Minibinder substitutions against a DUF86 domain-containing protein

The site on this DUF86 domain-containing protein, from the Bacteroidota/Chlorobiota group, posed a problem of mixed chemistry. A binder had to cover aromatic and aliphatic side chains while accommodating neighbouring glutamates, asparagines and a lysine, all costly to shield from water without a polar partner.

Target sequence: MPGNDIVLHKFQIIHESILIILDRFKVVKNPDDFMLTPDGVMRLDSIAIRLQSIGESIKKIYKYRPELLKNYNEINWQEIIKFRDFISHNYEIINPEVVFNTCKNELPVLKTTIEKIIKENF

Starting minibinder, 74 residues: MNFFLYLFAEQIAYFFLKQKLGPGASNSEMRRHLKGSSELREQAYRVIKKYMGDDFDDEIYERFLKKYLAKDEQ

Predicted complex (target, then binder):
Amino acid sequence: MPGNDIVLHKFQIIHESILIILDRFKVVKNPDDFMLTPDGVMRLDSIAIRLQSIGESIKKIYKYRPELLKNYNEINWQEIIKFRDFISHNYEIINPEVVFNTCKNELPVLKTTIEKIIKENF
Amino acid sequence: MNFFLYLFAEQIAYFFLKQKLGPGASNSEMRRHLKGSSELREQAYRVIKKYMGDDFDDEIYERFLKKYLAKDEQ
Repeated sequence: MPGNDIVLHKFQIIHESILIILDRFKVVKNPDDFMLTPDGVMRLDSIAIRLQSIGESIKKIYKYRPELLKNYNEINWQEIIKFRDFISHNYEIINPEVVFNTCKNELPVLKTTIEKIIKENF
Repeated sequence: MNFFLYLFAEQIAYFFLKQKLGPGASNSEMRRHLKGSSELREQAYRVIKKYMGDDFDDEIYERFLKKYLAKDEQ
């Protein structure tokens, strides 16, 4: 059975990456914090790279098990994939406001959904 | 509505406006120029539509634009 252990591992990597991002994000109060200091810029870059990695993993899972992801329609998986594809070509020009709002408003929902997927299918 | 659609549109607009205004343009400058130029808004519409593909509709664009331009008015 190709991919069942691989698919679980990808979800676990996504979950770990979300936890790391949210921990890094704890000290960020507004989008401008990313640009005020060298530490802020390094944090922005770290979070952005991990967001791209999450999107890449989602893209691969969607390719292998599209019906699994479609059962969890609180997340628009194809939009995440399209966003990641756009960013991967232009990662040097990622918008700090987009990163901030992704971490604040979208990642908690994605985290909960990933946890549910792991619990219910593995 | 999926909040991710707004973020996707915002990221596309950022890419487009940096190309138009240069790498040093701030988000505030981008909003100001977009608010003041109907030509720039039409160009942004086309670029966002191009990259969003099937996820694009005029309602999503209008909500994006309204929210995006309102950020500096608070």

All structures and effects on binding described here came from a structure prediction model, not from laboratory measurement. Substitutions were made in the binder, and each mutant was compared with the parent sequence, meaning the best design up to that point.

Phe4Leu + Phe15Val outperformed the starting design in silico and became the parent sequence. Both positions lay in helix 1, the binder's main contact helix. Leu4 stayed against target Phe83 but exchanged target Ile80 and Glu106 for Glu79, while Val15 kept target Phe86 and Asn90 and added Ile93. Smaller hydrophobic side chains may have seated the helix better, although binder Asn27 and Arg31 lost their links to target Glu97. Neither substitution could be credited separately.

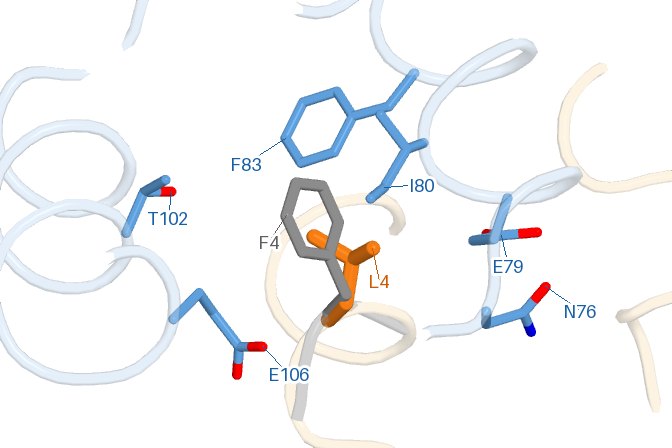
Phe4Leu near target Glu79, Ile80, Phe83 and Glu106, with the old side chain gray, the new one orange and target residues blue. The close-ups each come from a single predicted structure, whose polar contacts are dashed; some don't hold up in repeat predictions, and the text doesn't count them.

Leu7Ala matched the parent sequence in silico and was not kept. In helix 1, Leu7 had rested against target Phe83, Val98, Asn101 and Thr102, a patch that alanine hardly reached. Shifted contacts at binder Phe3 and Leu4 may have compensated.

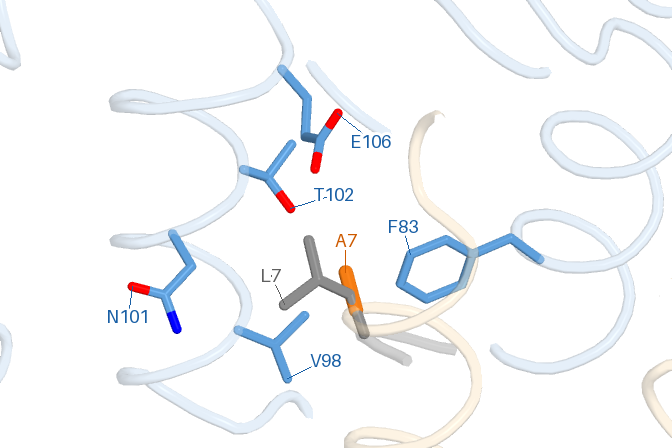
Leu7Ala beside target Phe83, Val98, Asn101 and Thr102.

Asn2Leu + Leu7Ala underperformed in silico and was dropped. Ala7 again made only glancing contact, and loop position 2 had no stable target partner before or after. Since Leu7Ala alone had been neutral, the result implicated Asn2Leu or the combination, for reasons the contacts left unclear.

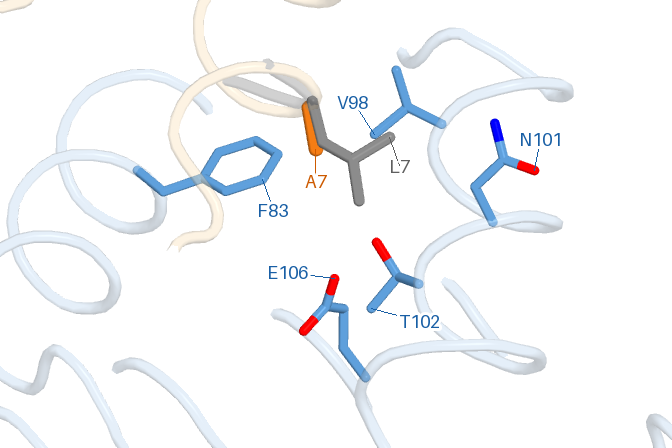
Leu7Ala in the double mutant, with target Phe83, Val98 and Thr102.

With Ala25Lys, the mutant outperformed the parent sequence in silico and replaced it. Neither side chain at this loop position engaged the target consistently. Nearby binder Asn27, however, gained hydrogen bonds to target Asn95 and Glu97, suggesting an indirect effect on how the start of helix 2 sat.

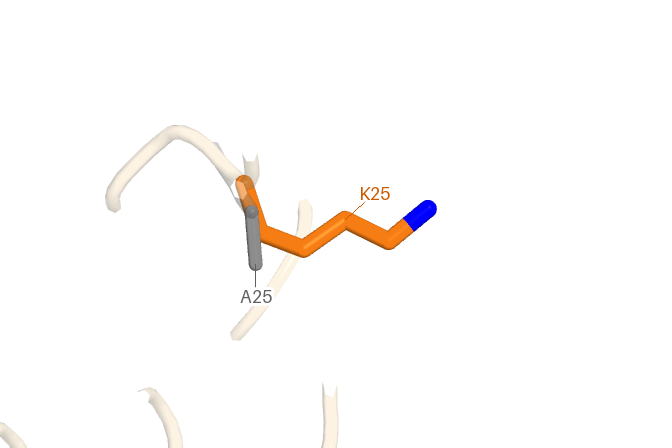
Ala25Lys, with no target residue close enough to be drawn.

Phe3Lys made little difference in silico and was set aside. The ring, early in helix 1, had lain against target Asn101, Asn105 and Glu106. Lysine only brushed the last two and formed no salt bridge, despite the nearby negative charge.

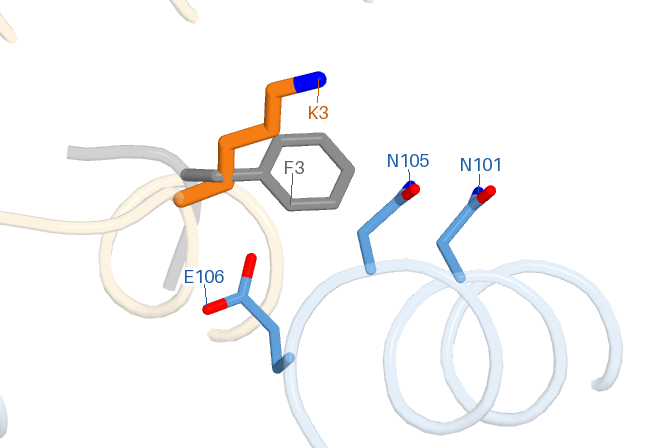
Phe3Lys next to target Asn101, Asn105 and Glu106.

Tyr51His came out level in silico, so the parent sequence stood. From helix 3, histidine leaned on target Phe86 as tyrosine had, suggesting that either flat ring could serve.

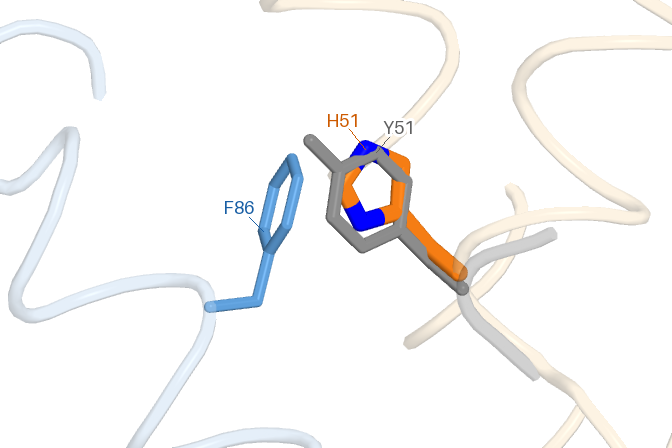
Tyr51His alongside target Phe86.

Met1Gly + Leu4Met performed about as well as the parent sequence in silico and was not adopted. Glycine removed only faint contacts at the binder's amino terminus. Met4 preserved leucine's contacts with target Glu79, Ile80 and Phe83 and also reached Glu106, apparently an even exchange of hydrophobic side chains.

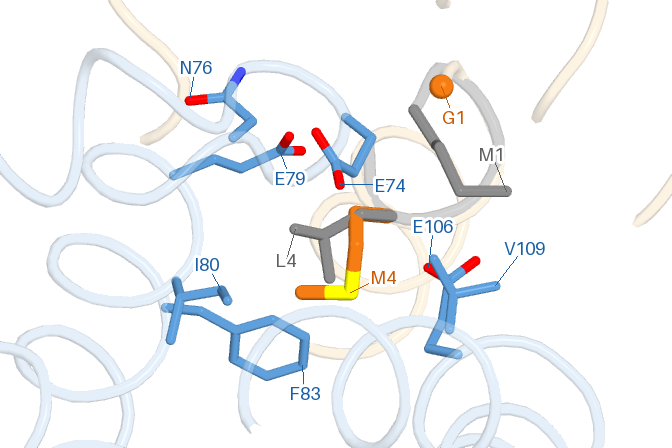
Met1Gly + Leu4Met among target Asn76, Glu79, Ile80, Phe83 and Glu106.

Tyr14Glu underperformed severely in silico and was discarded. The helix 1 tyrosine had covered Ile93, Ile94 and Asn95 in a target loop, whereas the mutant could not be placed reliably on the target. Swapping a broad ring for a carboxylate beside two isoleucines probably cost packing and introduced a charge that was hard to bury.

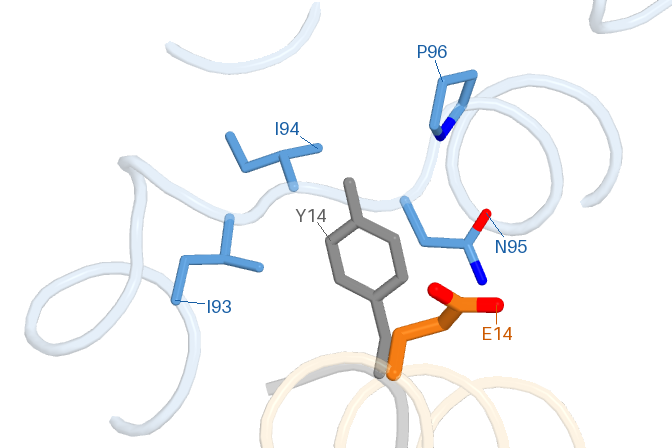
Tyr14Glu with target Ile93, Ile94, Asn95 and Pro96.

Glu10Asp + Tyr51Arg underperformed by a wide margin in silico, leaving the parent sequence in place. Binder Glu10, in helix 1, had touched target Val98, and binder Tyr51 had touched target Phe86. The mutant had no dependable predicted arrangement. The shorter, less helix-friendly aspartate or the replacement of a ring by a charged chain could each have been responsible.

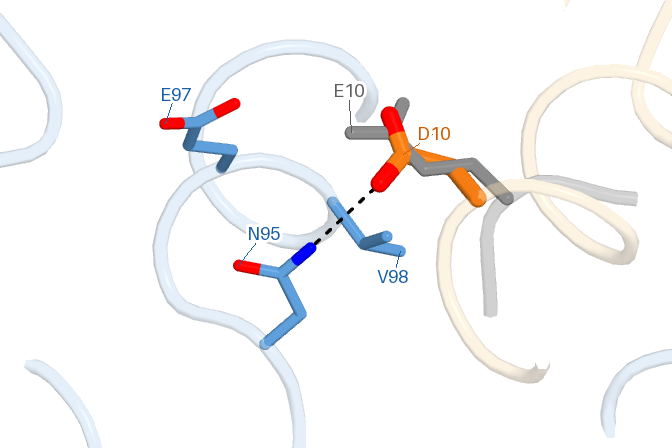
Glu10Asp near target Asn95, Glu97 and Val98.

Glu10Gln + Tyr61Phe outperformed the parent sequence in silico, and both substitutions were carried forward. Binder Glu10 had held a negative charge close to target Glu97. Glutamine hydrogen-bonded to that residue and still touched target Val98, although binder Lys71 lost its salt bridge to the same glutamate. Position 61, in helix 4, had no lasting target contact in either form. Relief of repulsion was the likelier explanation, but Glu10Gln was not tested alone.

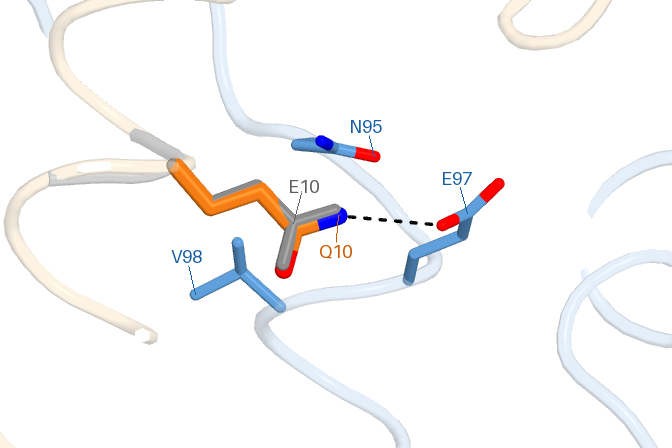
Glu10Gln near target Asn95, Glu97 and Val98.

For Gln19Lys + Phe56Met, the in silico result was essentially unchanged, and neither was retained. Lys19 gave helix 1 a new hydrogen bond to target Asn90, while loop position 56 remained out of steady contact. A peripheral hydrogen bond competes with water, which may have limited its value.

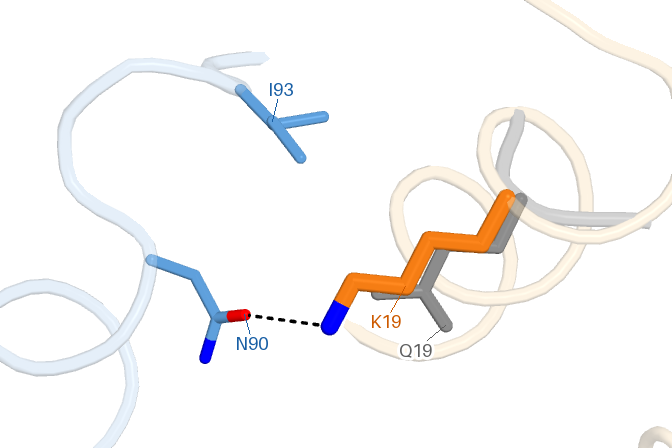
Gln19Lys beside target Asn90 and Ile93.

Gln11Tyr + Val15Glu greatly underperformed in silico and was rejected. Binder Gln11 had nestled among target Phe83, Phe86, Ile87, Ile94 and Val98, hydrogen-bonding to the backbone of target Ile93 and Asn95. Binder Val15 had met target Phe86. No trustworthy complex emerged for the mutant. Tyrosine was plausibly too bulky and unable to reproduce the amide's bonds, and glutamate ill suited to an aromatic neighbour, but their effects could not be separated.

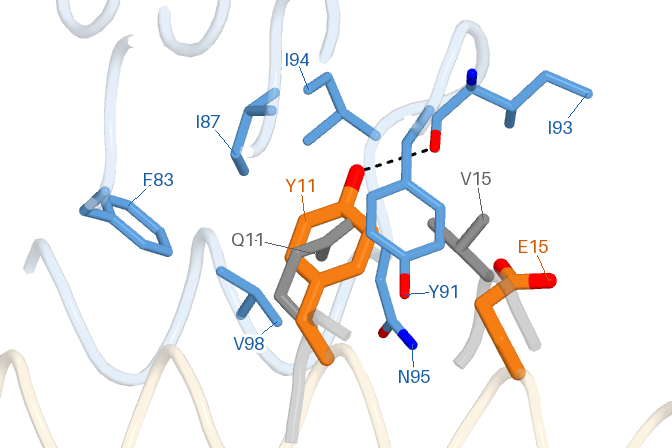
Gln11Tyr + Val15Glu amid target Phe83, Ile87, Ile93, Ile94, Asn95 and Val98.

Lys35Arg tied with the parent sequence in silico and was left out. This helix 2 position kept its positive charge and still lacked a regular target partner. Binder Lys71 regained its salt bridge to target Glu97 without evident benefit.

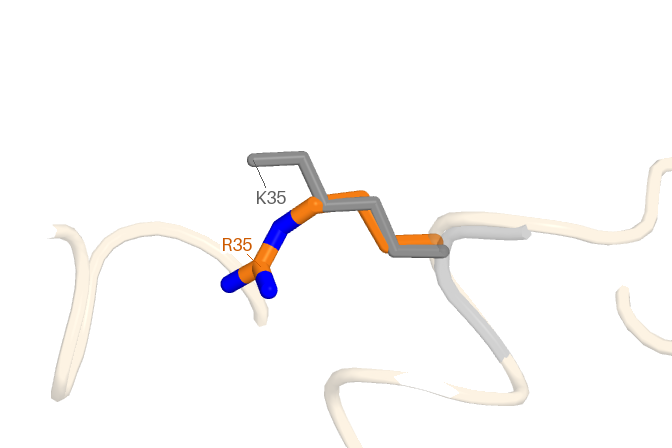
Lys35Arg, with no target residue near enough to show.

The Leu5Ala mutant outperformed the parent sequence in silico and took its place. In helix 1, leucine had pressed against target Glu79, which alanine merely grazed. Binder Asp55 also lost both its unfavorable approach to target Glu79 and its salt bridge with target Lys82. Freeing the target's carboxylate from a greasy neighbour and a like charge may have outweighed the lost bridge.

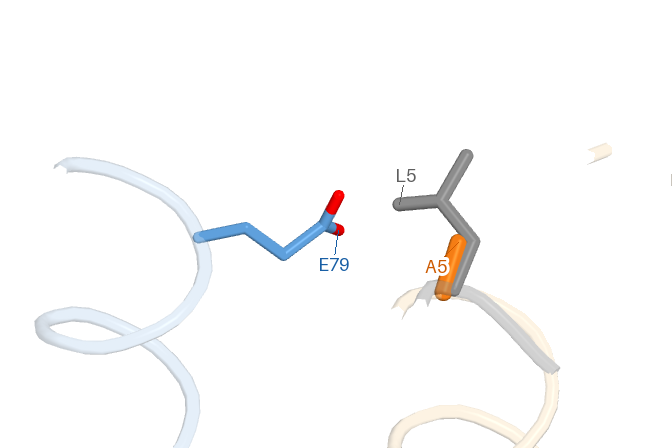
Leu5Ala next to target Glu79.

Asn2Leu alone underperformed in silico and was not kept. The loop asparagine had lightly touched target Asn76 and Glu79, while leucine found no stable partner. Binder Phe8 lost contact with target Glu79, and the backbone of binder Leu4 gained a hydrogen bond to target Glu106. These small shifts did not clearly explain the result. Asparagine often caps the start of a helix, and losing such a cap would fit both mutants containing Asn2Leu.

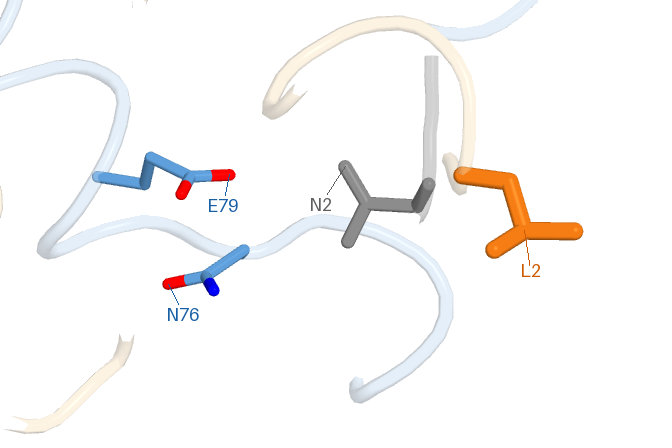
Asn2Leu with target Asn76 and Glu79.

Gln10Arg underperformed heavily in silico, so glutamine stayed. Arginine replaced the hydrogen bond to target Glu97 with a salt bridge and kept contact with target Val98, but binder Asn27 lost its hydrogen bond to target Asn95. The contacts hardly accounted for so large a drop. Arginine's bulk may have disturbed this polar cluster, consistent with a neutral amide faring best among the residues tried here.

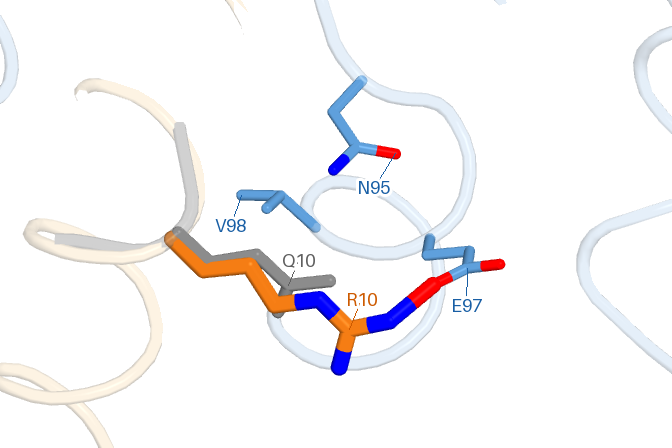
Gln10Arg near target Asn95, Glu97 and Val98.

Gln43Glu was neutral in silico and was not taken forward. Neither the amide nor the acid at this helix 3 position made sustained contact with the target.

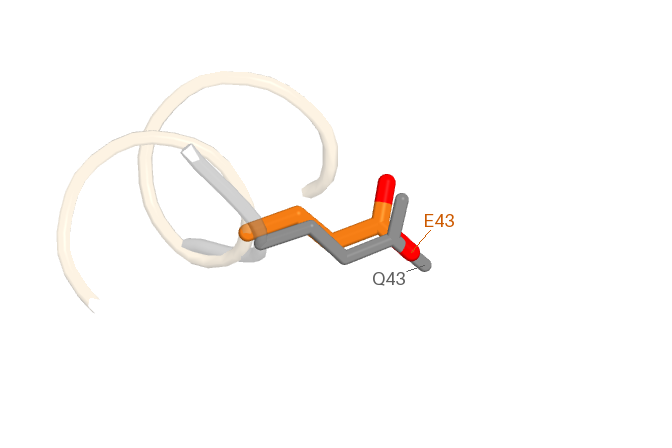
Gln43Glu, with no target residue within drawing range.

The best design overall carried Phe4Leu + Leu5Ala + Glu10Gln + Phe15Val + Ala25Lys + Tyr61Phe. It far outperformed the starting design in silico, and its interface was predicted with confidence.

Final sequence: MNFLAYLFAQQIAYVFLKQKLGPGKSNSEMRRHLKGSSELREQAYRVIKKYMGDDFDDEIFERFLKKYLAKDEQ

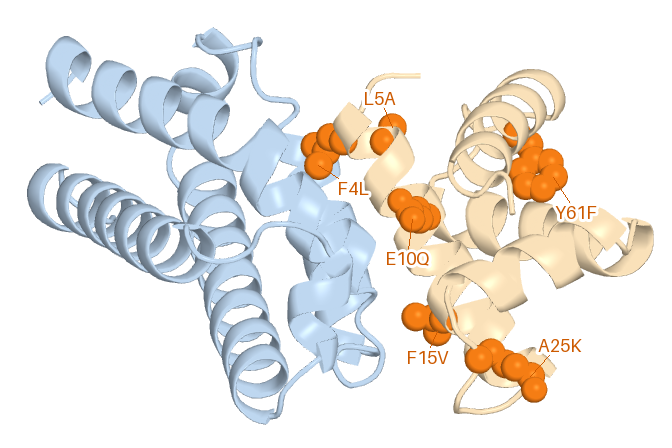
The whole final complex, with the target pale blue, the binder pale orange and side chains that differ from the start as orange spheres.

Taken together, the predictions favored an interface carried by binder helix 1. At its centre, binder Gln11 offered an amide to the backbone of target Ile93 and Asn95, and binder Tyr14 laid a ring over the same loop. Binder Leu4, Leu7, Phe8, Ile12 and Val15 supplied hydrophobic cover for target Phe83 and Phe86, helped by a ring at binder position 51. Near target Glu97, the favored arrangement was a neutral amide at binder position 10, supported by Asn27 and Arg31 from helix 2. A small residue at binder position 5, asparagine at 2 and lysine at 25 were also preferred, while positions 3 and 7 tolerated the single substitutions tried.

The predictions argued against leucine at binder position 2, glutamate at 14 and arginine at 10. From paired substitutions, and so with less certainty, they also disfavored an acid at 10 or 15, tyrosine at 11 and arginine at 51. An added hydrogen bond or salt bridge did not by itself ensure better predicted binding.